Interviewer: The target is a bacterial Xaa-Pro dipeptidase, or possibly one domain of it: MVAVGTPSAAQKRDFTLVLKGTMALSMAHFPRGTLSPMLDALARAPLWQHDIDFGHGTGHGVGYFLNVHEGPQSISRAVPEPHMAMQEGMITSIEPGVYRAGQWGVRIENLVLNVASERNQFGDFLKFETLTLCPIDRRCIDLSLLTQPEIAWLNGYHAEVRARLLPLVDGAARDWLLANTETL

The starting minibinder is: SVFEKKRELMAKYPEVLIKVDFFDGEDENYASMRVLDKDGNILEIDIYEEDGEIEVDTEELASNR

Folding the sequences together gives this model.
Amino acid sequence: MVAVGTPSAAQKRDFTLVLKGTMALSMAHFPRGTLSPMLDALARAPLWQHDIDFGHGTGHGVGYFLNVHEGPQSISRAVPEPHMAMQEGMITSIEPGVYRAGQWGVRIENLVLNVASERNQFGDFLKFETLTLCPIDRRCIDLSLLTQPEIAWLNGYHAEVRARLLPLVDGAARDWLLANTETL
Amino acid sequence: SVFEKKRELMAKYPEVLIKVDFFDGEDENYASMRVLDKDGNILEIDIYEEDGEIEVDTEELASNR
């Protein structure tokens, strides 16, 4: 359902659970070479805690030219294969969702870049840098479902959105950006 | 597909902002995104399938003026 004005409590719950899935995977650190299907459950776990699932993959690779290739990696229930090993510089979508047939659907998508994290006794770790930064609509969030680390991540995300876009906008676009990137 | 069209459009804009949507239907029937165009305007682009055709609607959410 396309909401007229304010989302319902049920819509906010679904939105927030999908957001928790997006954040959980976005926050992940993992060893270089981890086969990408192994990461799929990280995005689903917040939804699975409420017996909710989605029928598509969590994400897939995007090539150097965003419109040409999908990379070899898939964050999905696919059988892990060696060519799906996560390497620095890979770009992947993170796009969990909830789809209630005949009612509404929610999908939150960002593109992320594999970057180096820490090299230590346990391995060479990678993490994600988010490339596609859109303000998360705060009116759709049920704050009672978010933990403090999740709130901190979201505030950091909005600060990064503001910092990246503020030099590029003026007028009404600037006002929109400031209003939509306030802290929780 | 709607998804393929979304990826095509993402390549045309200097900054792509991913929008969360509430929509009626299956996940392959609708997508949207927000972008920053070359003039600094915030746009919302809605992509959906109607009668076997991919439709694209663009709305200016906030001008750079």

Designer: Every structure and outcome here comes from prediction, and nothing is measured.

Interviewer: What happens with p.Lys6Met + p.Ala62Val in the binder?

Designer: The variant ranks lower than the starting sequence and has no reliable docked position. Lys6, in the first helix, forms a salt bridge with target Glu109, and Ala62, in the fourth strand, rests against target Ala172, Ala173 and Trp176. Methionine removes the charge and valine may crowd that contact, but neither can be blamed individually.

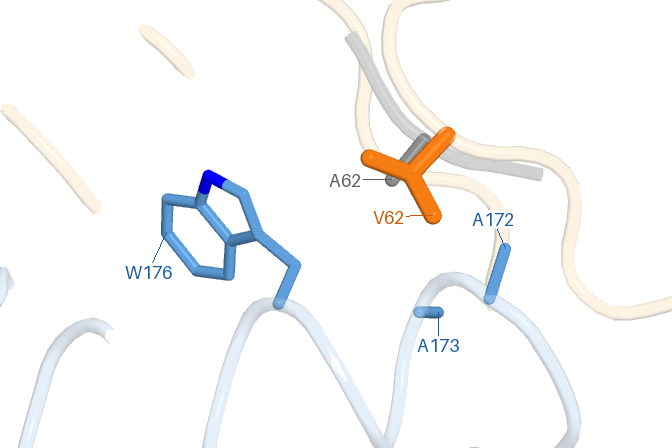
Binder p.Ala62Val beside target Ala172, Ala173 and Trp176, with the old side chain gray, the new one orange and target residues blue. The close-ups each come from a single predicted structure, whose polar contacts are dashed; the text counts only contacts that most of the models share.

Interviewer: And p.Asn64Ser, in the loop at the binder's end?

Designer: It comes out ahead in the prediction and becomes the parent sequence. Serine keeps asparagine's hydrogen bond to the backbone of target Asp170, though contact with target Val169 goes, as does a backbone bond from binder Arg65 to target Ala172. A smaller polar group may fit more comfortably, but the contacts don't show why.

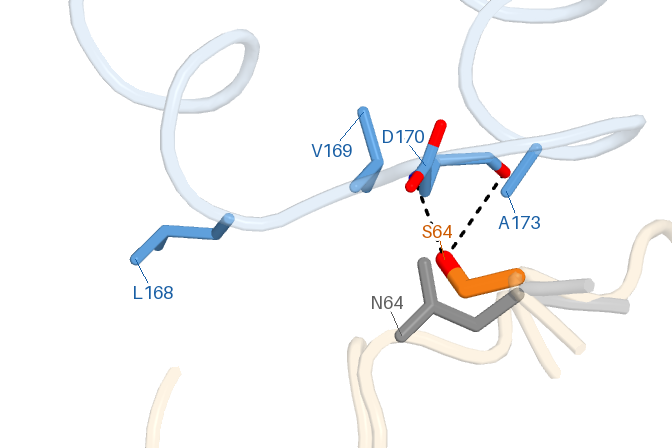
Binder p.Asn64Ser with target Leu168, Val169, Asp170 and Ala173.

Interviewer: What about p.Glu44Asp, in the third strand?

Designer: It is level by the score, so the parent sequence stays. Neither acid makes lasting contact with the target. Elsewhere, binder Leu61 meets target Trp176 while binder Phe22 leaves target Trp104.

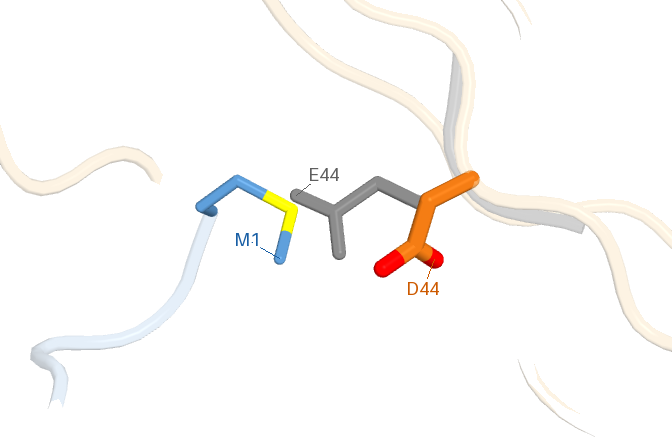
Binder p.Glu44Asp with target Met1.

Interviewer: How does the loop change p.Glu28Gln fare?

Designer: It ranks about the same and is not kept. Glutamate only grazes target His56, whereas neutral glutamine lies against target Tyr99, and binder Phe23 gains contact with target Val106. Added contact evidently need not improve a design.

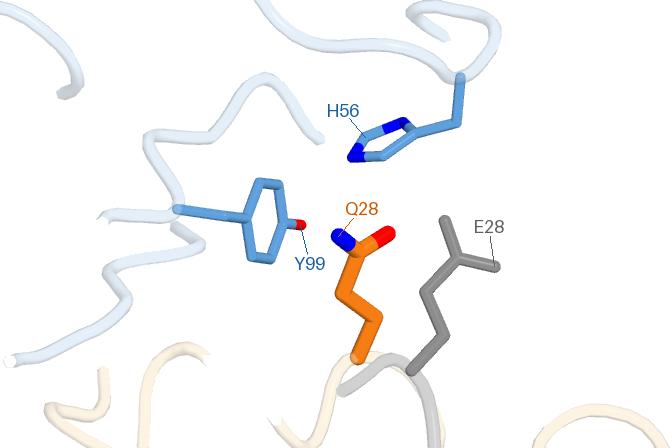
Binder p.Glu28Gln with target His56 and Tyr99.

Interviewer: What does p.Ile18Ser + p.Ser64Asn do?

Designer: This pair is computed to be unfavorable and is dropped. In the parent sequence, the loop residue Ile18 sits against target Glu109 and Thr132, while Ser64 bonds to the backbone of target Asp170. The variant has no dependable pose. Asparagine already ranks below serine at 64, so I can't assign the loss to position 18.

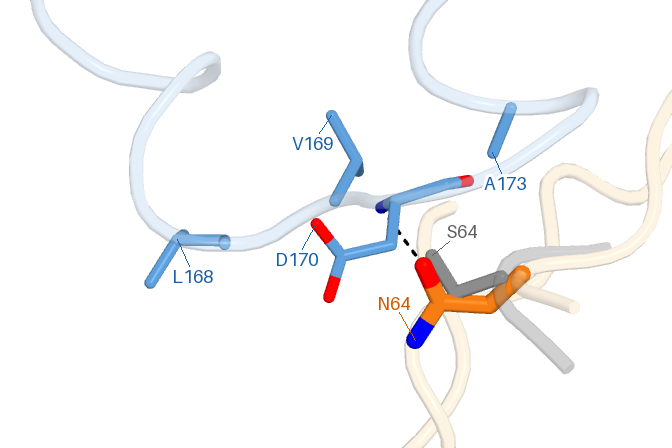
Binder p.Ser64Asn with target Leu168, Val169, Asp170 and Ala173.

Interviewer: And p.Arg7Leu + p.Ile18Ser?

Designer: It is inferior by the score, again with uncertain placement, and the parent sequence stands. Helical Arg7 only brushes target His60 and Asn67 in that sequence. Leucine removes its charge while serine removes the bulk of Ile18, and their effects can't be separated.

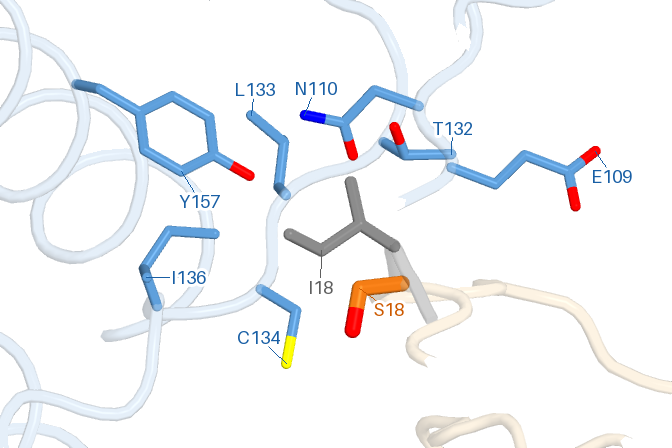
Binder p.Ile18Ser with nearby target residues, including Glu109, Thr132 and Cys134.

Interviewer: What about p.Arg34Pro, in the second strand?

Designer: The variant comes out behind in the prediction and is discarded. Arg34 lies against target Cys134, and with proline no convincing complex emerges. Proline lacks a backbone amide hydrogen and restricts the chain, so it may disrupt the binder's own sheet.

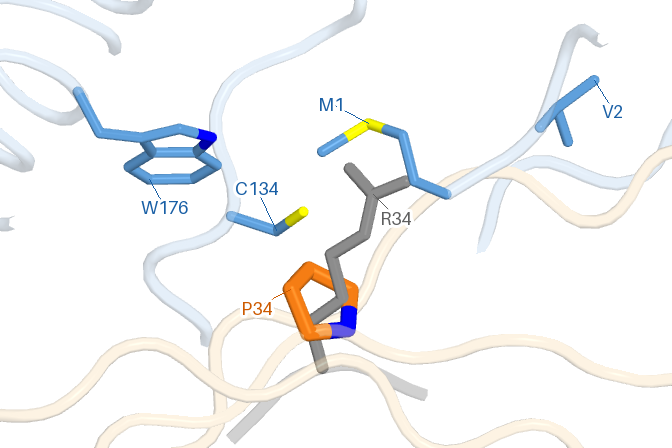
Binder p.Arg34Pro with target Met1, Val2, Cys134 and Trp176.

Interviewer: How about p.Lys19Asn, just before the first strand?

Designer: That ranks higher and is carried forward. Lysine skims target Met1 and Arg107. Asparagine also comes near target Ile108, Glu109 and Cys134, though all these contacts are faint. Removing a positive charge near target Arg107 may help, and a short amide may nestle closer to the target's strand.

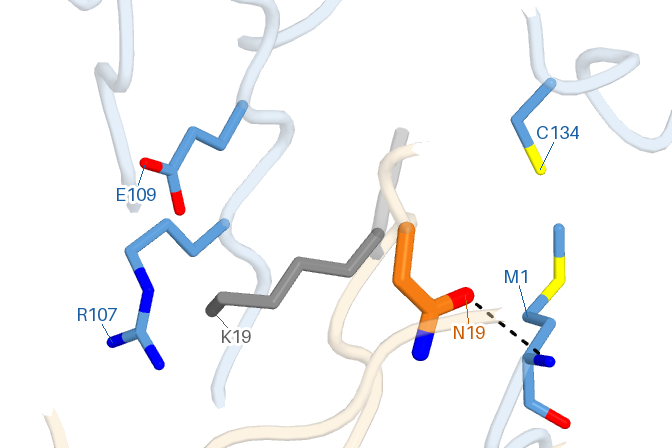
Binder p.Lys19Asn with target Met1, Arg107, Glu109 and Cys134.

Interviewer: What does p.Ile18Ser do alone, with Asn19 in place?

Designer: It is far superior by the score and gives the new parent sequence. Serine gives up isoleucine's contacts with target Glu109 and Thr132, and only grazes target Cys134. The pose shifts: binder Phe22 gains target Phe15, and binder Phe23 gains target Arg107. Meanwhile, binder Phe3 leaves that arginine, binder Val20 leaves target Met1, and the Lys6 salt bridge goes.

My inference is that a smaller residue lets this stretch settle against the target's strand. The earlier variants with Ser18 each had another change and still had Lys19, so the benefit may depend on context.

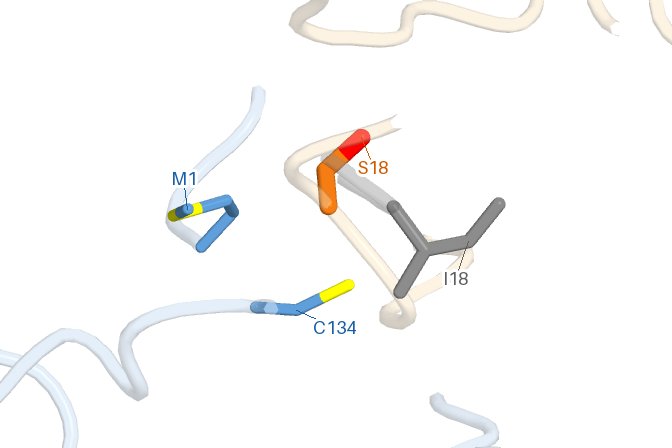
Binder p.Ile18Ser with target Met1 and Cys134, the old binder overlaid on the new pose.

Interviewer: And p.Asp21Ala, in the first strand?

Designer: It ranks far lower, so Asp21 stays. Aspartate lies along target Arg107, forming both a salt bridge and a backbone hydrogen bond with it. Alanine keeps only the backbone bond, while binder Val20 loses target Ile108 and binder Phe22 loses target Met1. The charge pair probably helps hold the strands together.

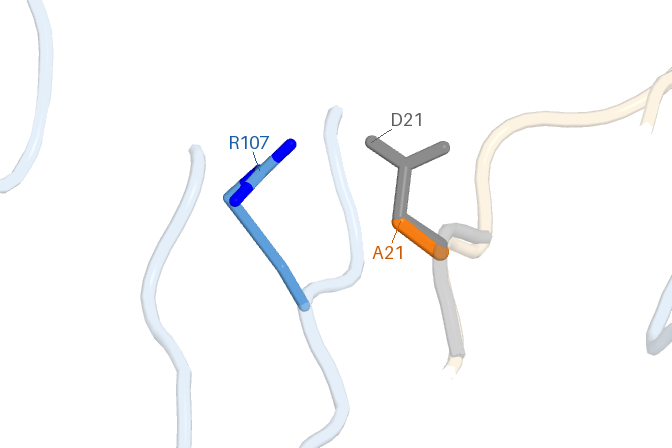
Binder p.Asp21Ala with target Arg107.

Interviewer: What comes of p.Glu26Asp, in the following loop?

Designer: The prediction is essentially a tie, leaving the parent sequence unchanged. Glutamate hardly reaches target Ala101 and Gly102. The shorter aspartate contacts that alanine and bonds to the glycine's backbone, and binder Asn19 gains a hydrogen bond to target Asn110. The contacts don't explain why this brings no gain.

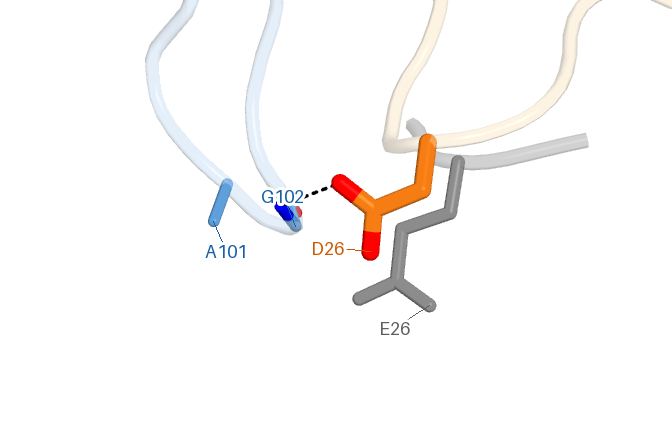
Binder p.Glu26Asp with target Ala101 and Gly102.

Interviewer: What about p.Asn19Ile?

Designer: This is computed to be strongly unfavorable and is not adopted. Asn19 now pairs backbone to backbone with target Glu109, bonds to that backbone through its side chain too, and touches target Thr132 and Cys134. Isoleucine keeps the pairing but loses the side-chain bond and the cysteine contact.

Binder Phe22 also leaves target Phe15. Renewed contacts from binder Phe3, Lys6 and Arg7 to target Arg107, Glu109 and His60, respectively, don't compensate. Since asparagine also outranks lysine, the site seems to suit a compact, neutral hydrogen-bonding group.

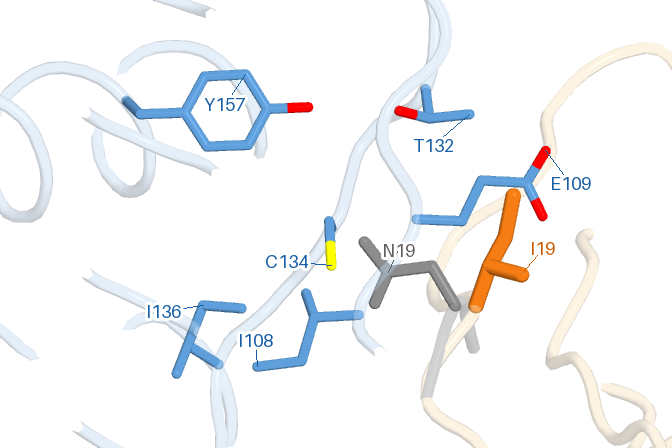
Binder p.Asn19Ile with nearby target residues, including Glu109, Thr132 and Cys134.

Interviewer: And p.Phe23Leu, in the first strand?

Designer: Leucine comes out far behind in the prediction, so phenylalanine remains. Both bond to the backbone of target Gly105 and lie against that glycine and target Tyr99, but only phenylalanine reaches target Arg107. Its flat ring may fit against the arginine in a way a branched aliphatic group cannot.

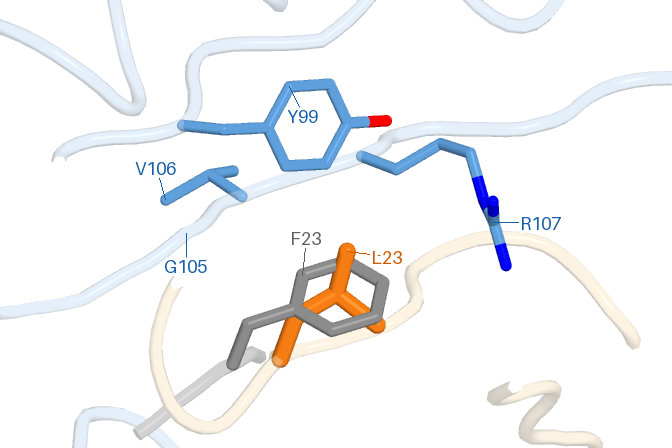
Binder p.Phe23Leu with target Tyr99, Gly105, Val106 and Arg107.

Interviewer: How does p.Phe23Trp + p.Tyr30Met compare?

Designer: It is far inferior by the score and is set aside. Like leucine, tryptophan keeps target Tyr99 and Gly105 but loses target Arg107. In the second strand, methionine loses tyrosine's faint contact with target Ala3. Binder Phe22 gains target Gln11 and Cys140, without rescuing the variant. Ring shape may matter at 23, but Met30 could also be responsible.

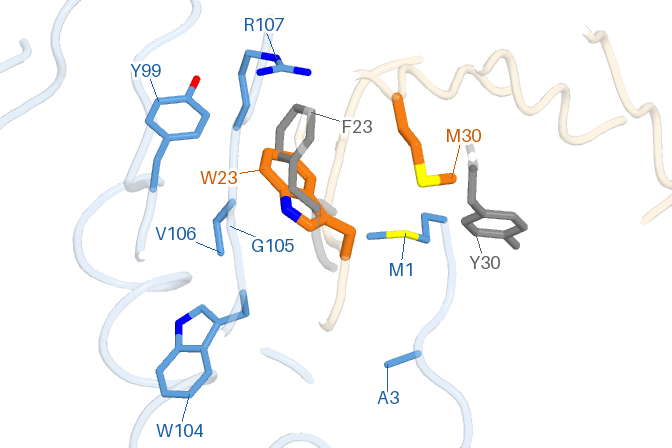
Binder p.Phe23Trp + p.Tyr30Met with nearby target residues, including Ala3, Tyr99, Gly105 and Arg107.

Interviewer: What about p.Glu15Gln + p.Glu44Gln?

Designer: The pair ranks higher, and both changes are kept. Binder Glu15, in the loop after the helix, only brushes target Leu133, Leu165 and Leu168. Glutamine settles against the first two, while binder Leu17 loses target Leu165. Position 44 still makes no persistent contact. A neutral amide plausibly suits those leucines better than a charge, although neither change is isolated.

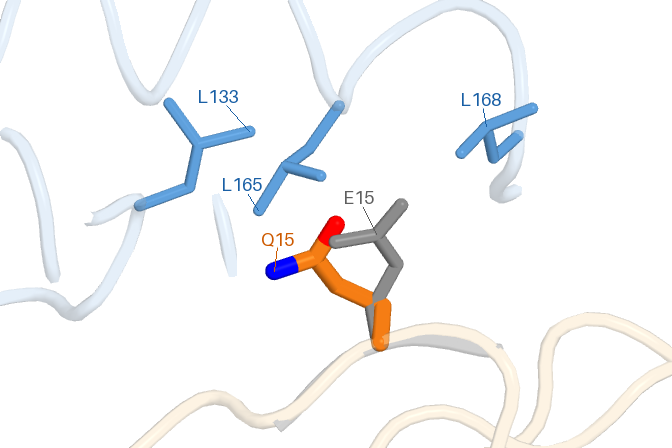
Binder p.Glu15Gln with target Leu133, Leu165 and Leu168.

Interviewer: Which sequence is best overall?

Designer: It combines p.Glu15Gln + p.Ile18Ser + p.Lys19Asn + p.Glu44Gln + p.Asn64Ser, ranks far higher than the start and has a confidently predicted interface: SVFEKKRELMAKYPQVLSNVDFFDGEDENYASMRVLDKDGNILQIDIYEEDGEIEVDTEELASSR

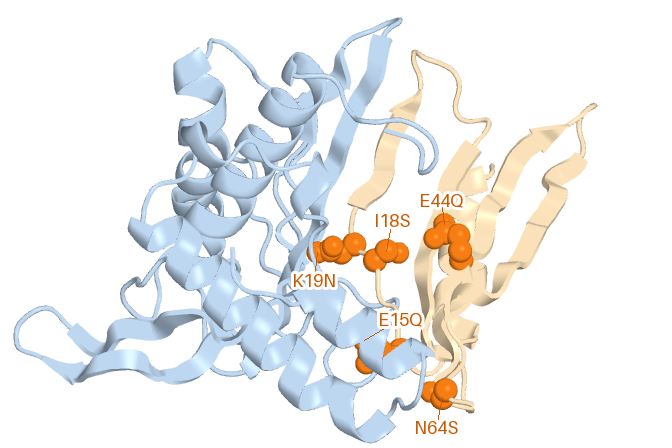
The final complex, with the target pale blue, the binder pale orange and side chains that differ from the start as orange spheres.

Interviewer: What does this target want from a binder?

Designer: The predictions favor a strand that pairs with the target from Gly105 to Glu109. On the binder, that means a compact amide at 19, an acid at 21 facing target Arg107, and phenylalanine at 23 against target Tyr99 and Arg107. Alongside Asn19, small serine is preferred at 18. Binder Val20 and Phe22 add hydrophobic contact around target Phe15, though neither is varied.

A second patch, from target Leu165 to Trp176, takes the binder's nonpolar Leu17, Leu36, Ile42 and Ala62, along with Arg34. At its edges, the predictions favor serine at 64 for the backbone of target Asp170 and, less certainly, neutral glutamine at 15. The conservative single changes at binder positions 26, 28 and 44 make little difference.

They argue against proline at 34, lysine or isoleucine at 19, removing the acid at 21, and leucine or possibly tryptophan at 23. Recovering the binder helix's contacts at the expense of those along its strand is also predicted to be a poor trade.